The target was a zinc finger CGNR domain-containing protein from Alphaproteobacteria: MLPVTASVPDPEEVRDGFRFRGGHAALDLTATLTGRLKETQRDLLAQPEDVLRWLRAAGFDCAATAPDDRLLAAARQLREAVYTLAMRRLAEQTLPASARTILNNTAGLPAAAPEIAADGRMRLRGDAASLLTLVAREAVSLLGGEMADRIRQCEGDGCAILFLDTSRSGDRRWCSMTACGNRHKVAAFRQRREKP

The starting binder was a nanobody: QVQLVESGGGLVQAGGSLRLSCAASGSISSDDIMGWYRQAPGKQRELVATIFPYGLELYADSVKGRFTISRDNAKNTVYLQMNSLKPEDTAVYYCRHAPFPYRGTPDYWGQGTQVTVSS

Structure prediction before any mutation:
Amino acid sequence: MLPVTASVPDPEEVRDGFRFRGGHAALDLTATLTGRLKETQRDLLAQPEDVLRWLRAAGFDCAATAPDDRLLAAARQLREAVYTLAMRRLAEQTLPASARTILNNTAGLPAAAPEIAADGRMRLRGDAASLLTLVAREAVSLLGGEMADRIRQCEGDGCAILFLDTSRSGDRRWCSMTACGNRHKVAAFRQRREKP
Amino acid sequence: QVQLVESGGGLVQAGGSLRLSCAASGSISSDDIMGWYRQAPGKQRELVATIFPYGLELYADSVKGRFTISRDNAKNTVYLQMNSLKPEDTAVYYCRHAPFPYRGTPDYWGQGTQVTVSS
Repeated sequence: MLPVTASVPDPEEVRDGFRFRGGHAALDLTATLTGRLKETQRDLLAQPEDVLRWLRAAGFDCAATAPDDRLLAAARQLREAVYTLAMRRLAEQTLPASARTILNNTAGLPAAAPEIAADGRMRLRGDAASLLTLVAREAVSLLGGEMADRIRQCEGDGCAILFLDTSRSGDRRWCSMTACGNRHKVAAFRQRREKP
Repeated sequence: QVQLVESGGGLVQAGGSLRLSCAASGSISSDDIMGWYRQAPGKQRELVATIFPYGLELYADSVKGRFTISRDNAKNTVYLQMNSLKPEDTAVYYCRHAPFPYRGTPDYWGQGTQVTVSS
């Protein structure tokens, strides 16, 4: 009998220290910069190797290549362009040309092609640059397609995570019930108990 | 090294407007993160508005629709236009700079400028 069970993070939402709460690889890339609405930001893509780590955590079969500062800069630039464009779509504002240019140029580079593996499952295999190109192309499809109206910013206090709301009602409020939704509900319950 | 000098604070009646300026010197990129934070007496410093790369503006909920952040890259200056001011906007306002891309380098902060909104 286990009298106390320690809370364990959902491994599907956090992999190798990266948050995968967006429901789309392009949005998950934007979650690698934390604290956007806080005093201090932390960039989880701190070194070139972190780009390879993120790609593998995101489910890509990333070739073992020596990453460099150009790869790191490209990943960060793509990330911020996607975040800017997603936020402007959410706010129904003009999409800045500078961000569109970064995204479109990246999406125009050679991309990894999907493969059928021996087990019959799809595999996305390639070097890091070609996999980032694939993420950029998926971002173009998301932002320019019908699902763009389903991009949401998490309503958790201080949370800036973007997610794709695929719920039938289209009114999902949090990037993760475990990370943000339950914390909100627990805080609201405690406030009601503290009032007479 | 980056140095930030805020100006434009002062005393204003509720409903009024002020424009804060933050002049930056040193090695500044047009894509660096620039922002405004504020601290009222006895409270923690909080986000007011930030410009992220490619001109994305993020605002605290308490100031949305009333405050506008903008950037003049030719002058290395960031502005905060504050309209419809309320007494709860009373605080010291700080300019912040963070390099982009950044690698754990400390952020740079200005000395602050006082904004006081009277009833």

The site combined a helical face of the target, including Arg76, Glu80, Tyr83, Thr84 and Met87, with a loop spanning Leu33 to Gln41. The binder's CDR2 lay across the helical face and reached the loop, CDR3 gathered around target Arg76, and framework residues met the loop at Leu37 to Glu39.

Residues are numbered sequentially along each chain, not by an antibody scheme. Every structure and binding effect described here was computed rather than measured. Each variant was compared with the baseline, the best design up to that point.

## Variant 1: L56V

L56V was predicted to be strongly deleterious. In the binder's CDR2, Leu56 had rested against target Tyr83, Thr84 and Met87, whereas the valine variant could not be placed reliably. Valine is also hydrophobic, but it is shorter and branches nearer the backbone, so it may not have reached this patch.

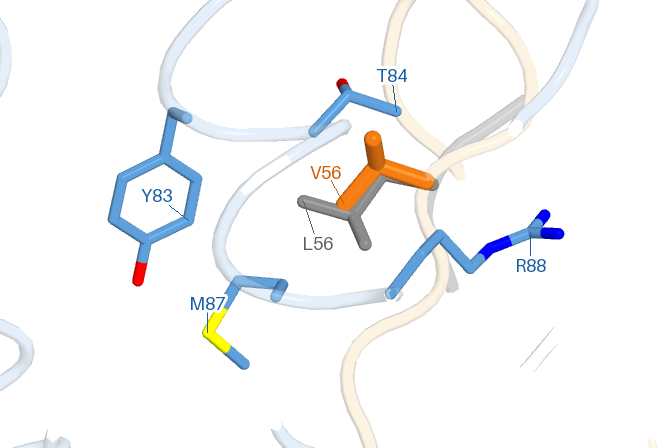
L56V overlaid on the earlier pose, with the old side chain gray, the new one orange, and target Tyr83, Thr84, Met87 and Arg88 blue. Here and below, any dashes link polar atoms that lie close in one sampled model; a bond that most other predictions lack is treated as absent in the text.

## Variant 2: F100Y

F100Y ranked worse than the starting design, which remained the baseline. Phe100 of CDR3 had lain against target Arg76 and Glu80. Tyrosine adds only a hydroxyl, which perhaps fitted poorly at the tip of a rigid ring, but the model gave no dependable arrangement to show this.

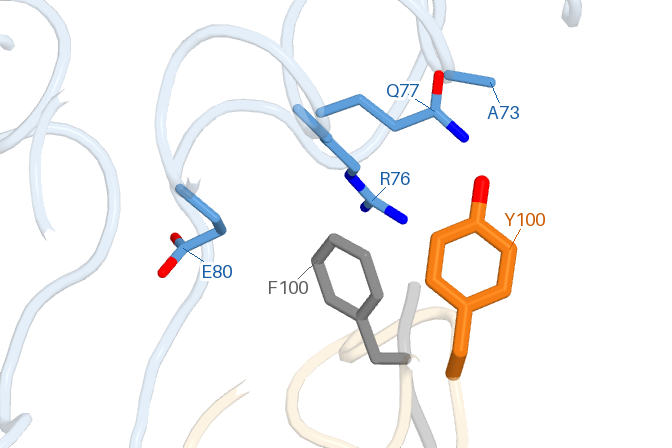
F100Y overlaid on the earlier pose, beside target Ala73, Arg76, Gln77 and Glu80.

## Variant 3: Y102P

Y102P brought a predicted gain and became the baseline. The backbone of binder Tyr102 had hydrogen-bonded to target Arg76, whereas Pro102 leaned on target Leu33. Elsewhere, binder Phe52 gained contact with target Gln41, and binder Phe100 lost contact with target Arg76. Proline restricts the backbone and may have held CDR3 in a shape suited to the site.

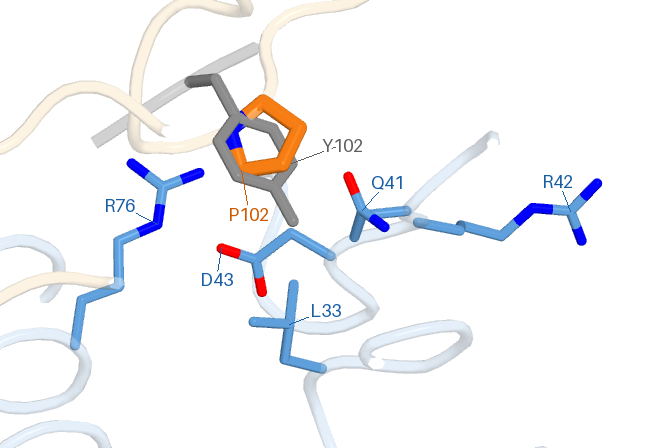
Y102P with target Leu33, Gln41, Asp43 and Arg76.

## Variant 4: R96V

R96V made the nanobody much less likely to bind, by the model. Arg96, at the base of CDR3, had formed hydrogen bonds with the target's Gln41 and the backbone of its Glu39. Valine's short, nonpolar side chain cannot make such bonds, which may explain why no convincing complex emerged.

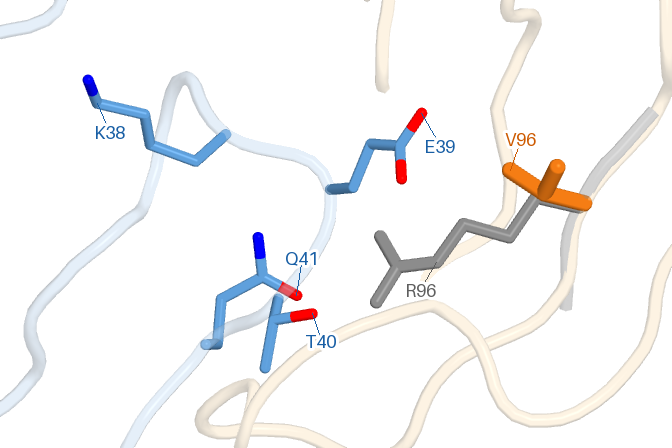
R96V overlaid on the earlier pose, near target Lys38 to Gln41.

## Variant 5: Y54K

Y54K was a large predicted loss. Tyr54 of CDR2 had nestled between helices, among target Glu80, Ala81, Thr84, Ser98, Ala99 and Ile102. The variant's placement was uncertain. Although lysine could in principle pair with target Glu80, a flexible, charged chain was probably a poor substitute for a broad ring in this partly nonpolar pocket.

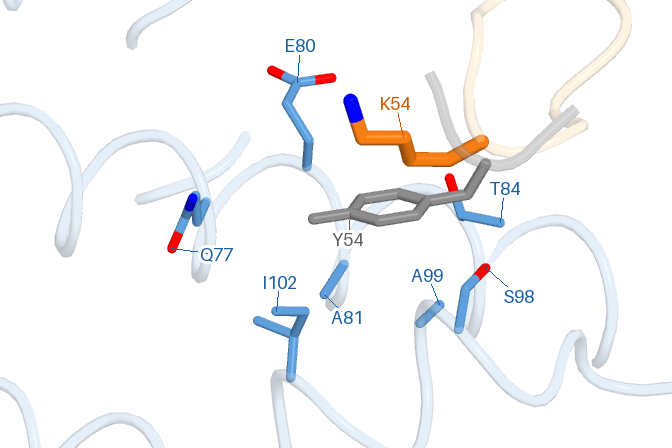
Y54K overlaid on the earlier pose, among target Glu80, Ala81, Thr84 and Ile102.

## Variant 6: P53N

With P53N, the design ranked far worse. The backbone of binder Pro53 had hydrogen-bonded to target Thr84, and the variant had no trustworthy binding geometry. Asparagine retains a backbone carbonyl, so that contact alone does not explain the result. Proline's rigidity may have helped to position CDR2.

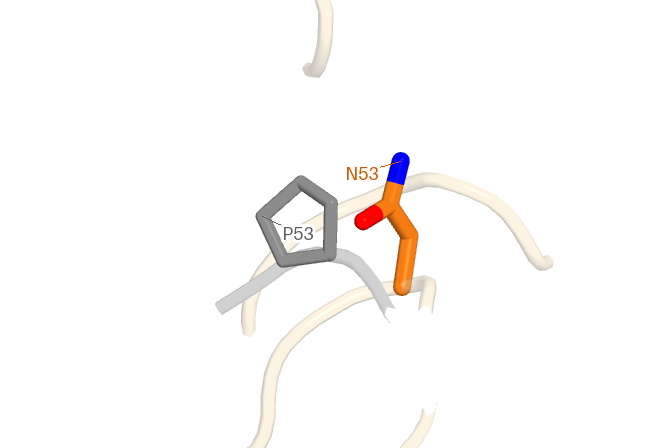
P53N in the binder, with no target residue near enough to be drawn.

## Variant 7: Y54T

Y54T was predicted to be severely damaging. It removed the binder's ring from between target Glu80, Thr84 and Ile102, and the model could not settle on a complex. Threonine is small and uncharged, so the shared outcome with lysine suggested that losing the ring mattered more than adding a charge.

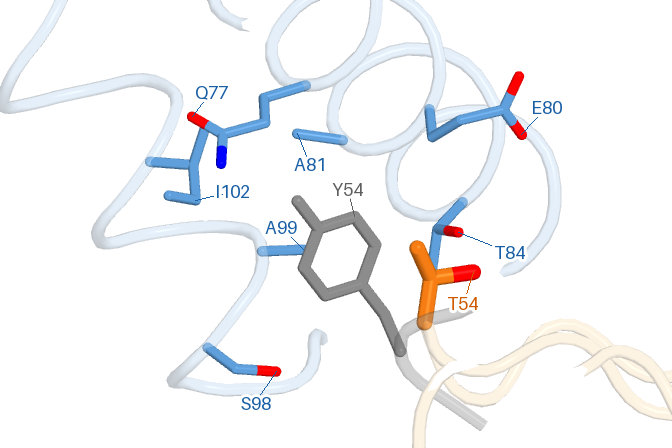
Y54T overlaid on the earlier pose, with target Glu80, Thr84, Ala99 and Ile102.

## Variant 8: G55Q+Y59N

G55Q+Y59N was predicted to be neutral and was not carried forward. In CDR2, Gln55 kept glycine's backbone hydrogen bond to target Arg88 and added contact with target Pro96. Binder position 59 only grazed target Leu37, before and after.

Binder Phe100 and Pro102 picked up target Gln77 and Arg76, respectively, while binder Tyr37 and Phe52 lost contacts with the target loop. These shifts may have offset one another, though neither edit was tested alone.

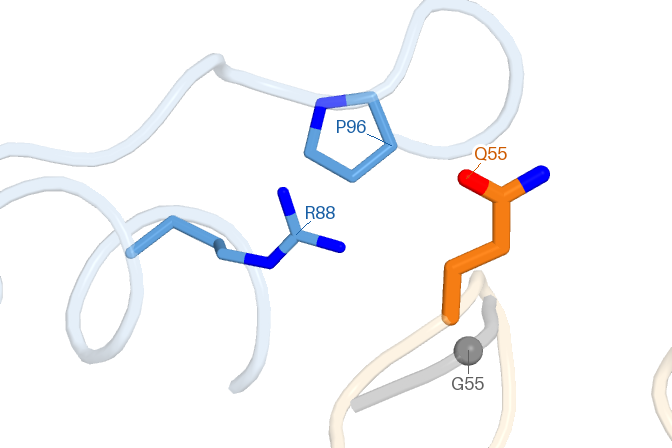
G55Q beside target Arg88 and Pro96.

## Variant 9: L58K

A large predicted loss followed L58K. Leu58 of CDR2 had sat against target Arg36 and Leu37, and the lysine variant could not be positioned with confidence. A positive charge was probably unwelcome beside an arginine and a hydrophobic leucine.

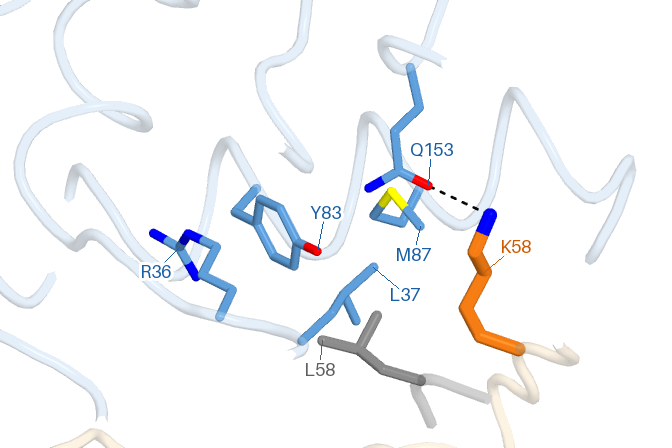
L58K with target Arg36, Leu37, Tyr83 and Met87.

## Variant 10: G55P

G55P ranked far worse than the baseline. Binder Gly55 had bonded to target Arg88 through its backbone, but with proline the complex was poorly defined. Glutamine had been tolerated here alongside Y59N, so the likelier problem was proline's constraint on the CDR2 turn rather than the mere presence of a side chain.

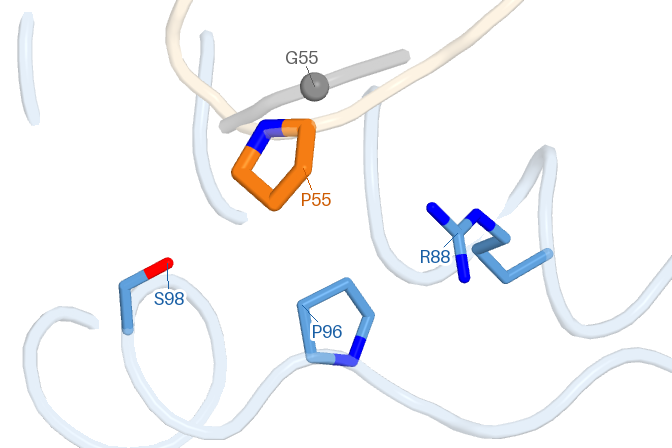
G55P near target Arg88, Pro96 and Ser98.

## Variant 11: Y54F+P106A

Y54F+P106A was predicted to be advantageous, and both edits joined Y102P in the baseline. Binder Phe54 touched the same target residues as tyrosine had, suggesting that the hydroxyl was dispensable. Position 106 in CDR3 made no consistent target contact as proline or alanine, while binder Tyr37 gained contact with target Lys38.

A less polar ring might have suited the pocket, or alanine might have relaxed CDR3. Because the edits came together, neither can be given the credit.

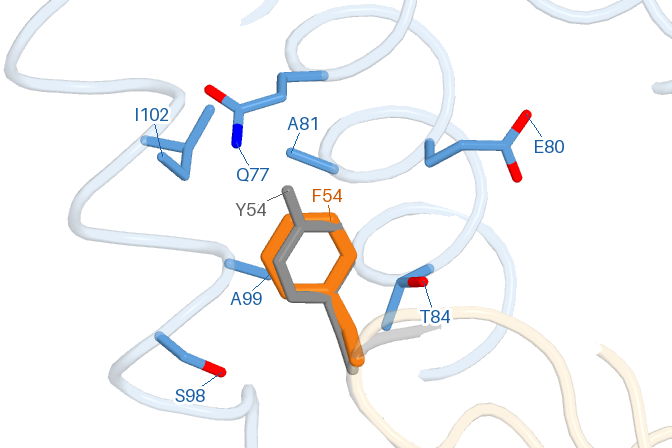
Y54F among target Glu80, Ala81, Thr84, Ser98, Ala99 and Ile102.

## Variant 12: L58Y

L58Y was predicted to be highly deleterious. Binder Leu58 had still been lying against target Arg36 and Leu37, and tyrosine left the binding mode unresolved. Taken with the lysine result, this suggested a spot suited to a compact hydrophobic side chain, with little allowance for extra length or polarity.

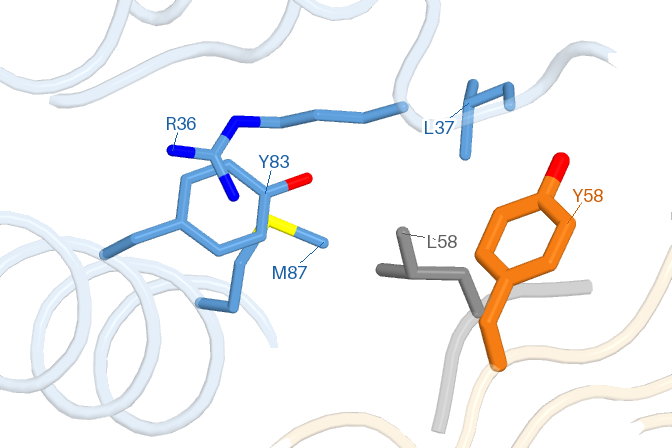
L58Y beside target Arg36, Leu37, Tyr83 and Met87.

## Variant 13: R96V

R96V, repeated on the newer baseline, again ranked far worse. Binder Arg96 had retained its hydrogen bonds to target Glu39 and Gln41, and the valine variant again lacked a reliable placement. The intervening edits had apparently not reduced the dependence on this link to the loop.

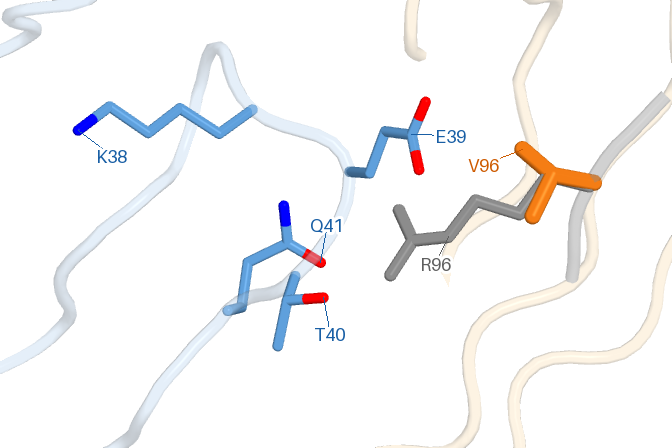
R96V overlaid on the earlier pose, with target Lys38, Glu39, Thr40 and Gln41.

## Variant 14: R96Y

By the model, the R96Y variant was far less likely to bind. No credible pose showed what became of the bonds to target Glu39 and Gln41. Tyrosine is large and can donate a hydrogen bond, so the result suggested a more specific need for arginine's flexible reach, charge or branched donor group.

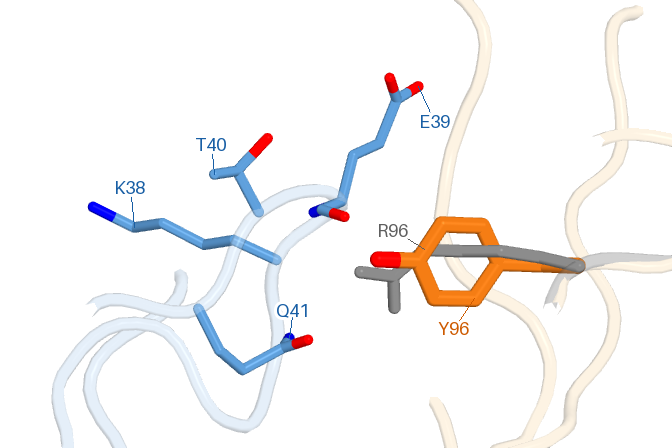
R96Y overlaid on the earlier pose, beside target Lys38 to Gln41.

## Variant 15: L56Q

L56Q was predicted to be very damaging. Binder Gln56 still touched target Tyr83 and Met87 and formed a hydrogen bond to target Arg88, but lost leucine's contact with target Thr84. Binder Tyr37 also stopped resting against target Lys38. The new bond apparently did not repay the loss of nonpolar packing. Together with L56V, this pointed to a need for both reach and hydrophobicity.

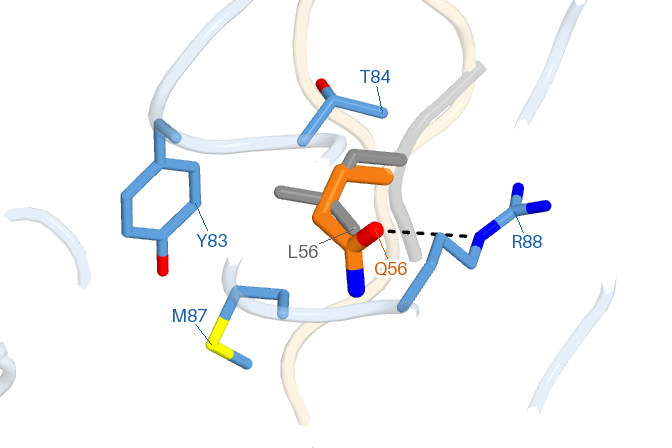
L56Q with target Tyr83, Thr84, Met87 and Arg88.

## Variant 16: F100Q

F100Q was predicted to be beneficial and was kept. Binder Phe100 had contacted target Leu33 and Glu80, whereas Gln100 hydrogen-bonded to target Arg76. Target Gln41 gained a hydrogen bond with binder Thr50 and packing from binder Arg96, but lost contact with binder Ile33. Binder Pro101 reached target Leu72, and binder Tyr37 gave up its interactions with target Lys38.

A flexible amide may have suited this charged surface better than either aromatic ring, although tyrosine was tested on an earlier baseline and the wider rearrangement could also have contributed.

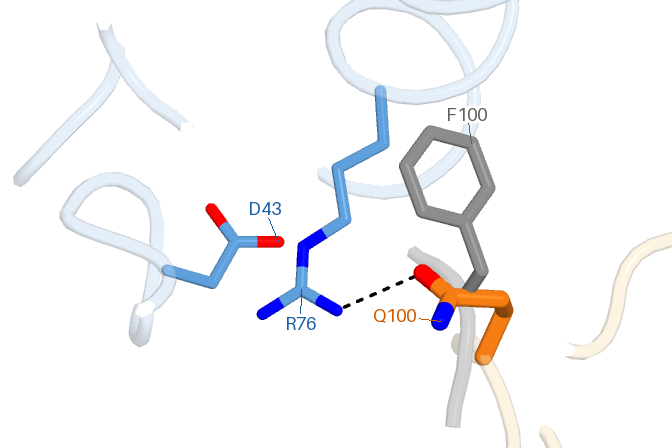
F100Q with the old binder overlaid on the new pose, beside target Asp43 and Arg76.

## The final design

The best design carried Y54F+F100Q+Y102P+P106A, ranked far better than the start and had a confidently predicted interface: QVQLVESGGGLVQAGGSLRLSCAASGSISSDDIMGWYRQAPGKQRELVATIFPFGLELYADSVKGRFTISRDNAKNTVYLQMNSLKPEDTAVYYCRHAPQPPRGTADYWGQGTQVTVSS

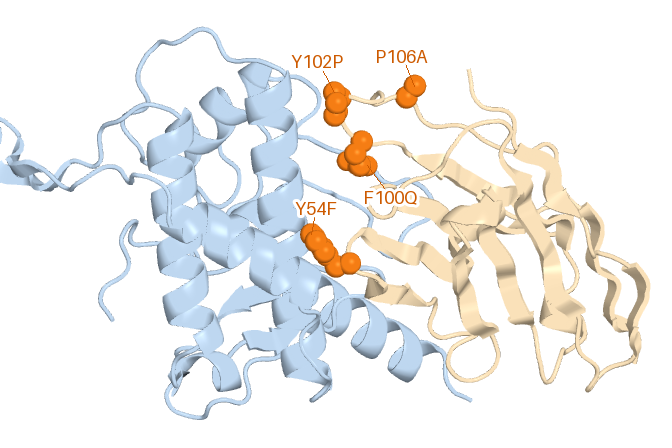
The final complex, with the target pale blue, the binder pale orange and side chains that differ from the start as orange spheres.

## What this target wants

On the helical face, the predictions favored a hydrophobic CDR2: an aromatic ring at binder position 54 between target Thr84 and Ile102, and leucine at 56 against target Tyr83, Thr84 and Met87. They also favored keeping binder Pro53, whose backbone bonded to target Thr84.

At the target loop, they favored binder Leu58 against Leu37 and binder Arg96 bonded to Gln41. Around target Arg76, the preferred CDR3 had a hydrogen-bonding glutamine at 100 and proline at 102, which may have acted through loop shape, since it was not among the final contacts.

The binder edits to avoid, by the model, were removing the ring at 54, shortening Leu56 or making it polar, adding charge or bulk at 58, and replacing Arg96. Asparagine at 53 and proline at 55 were also large predicted losses, and tyrosine at 100 a smaller one.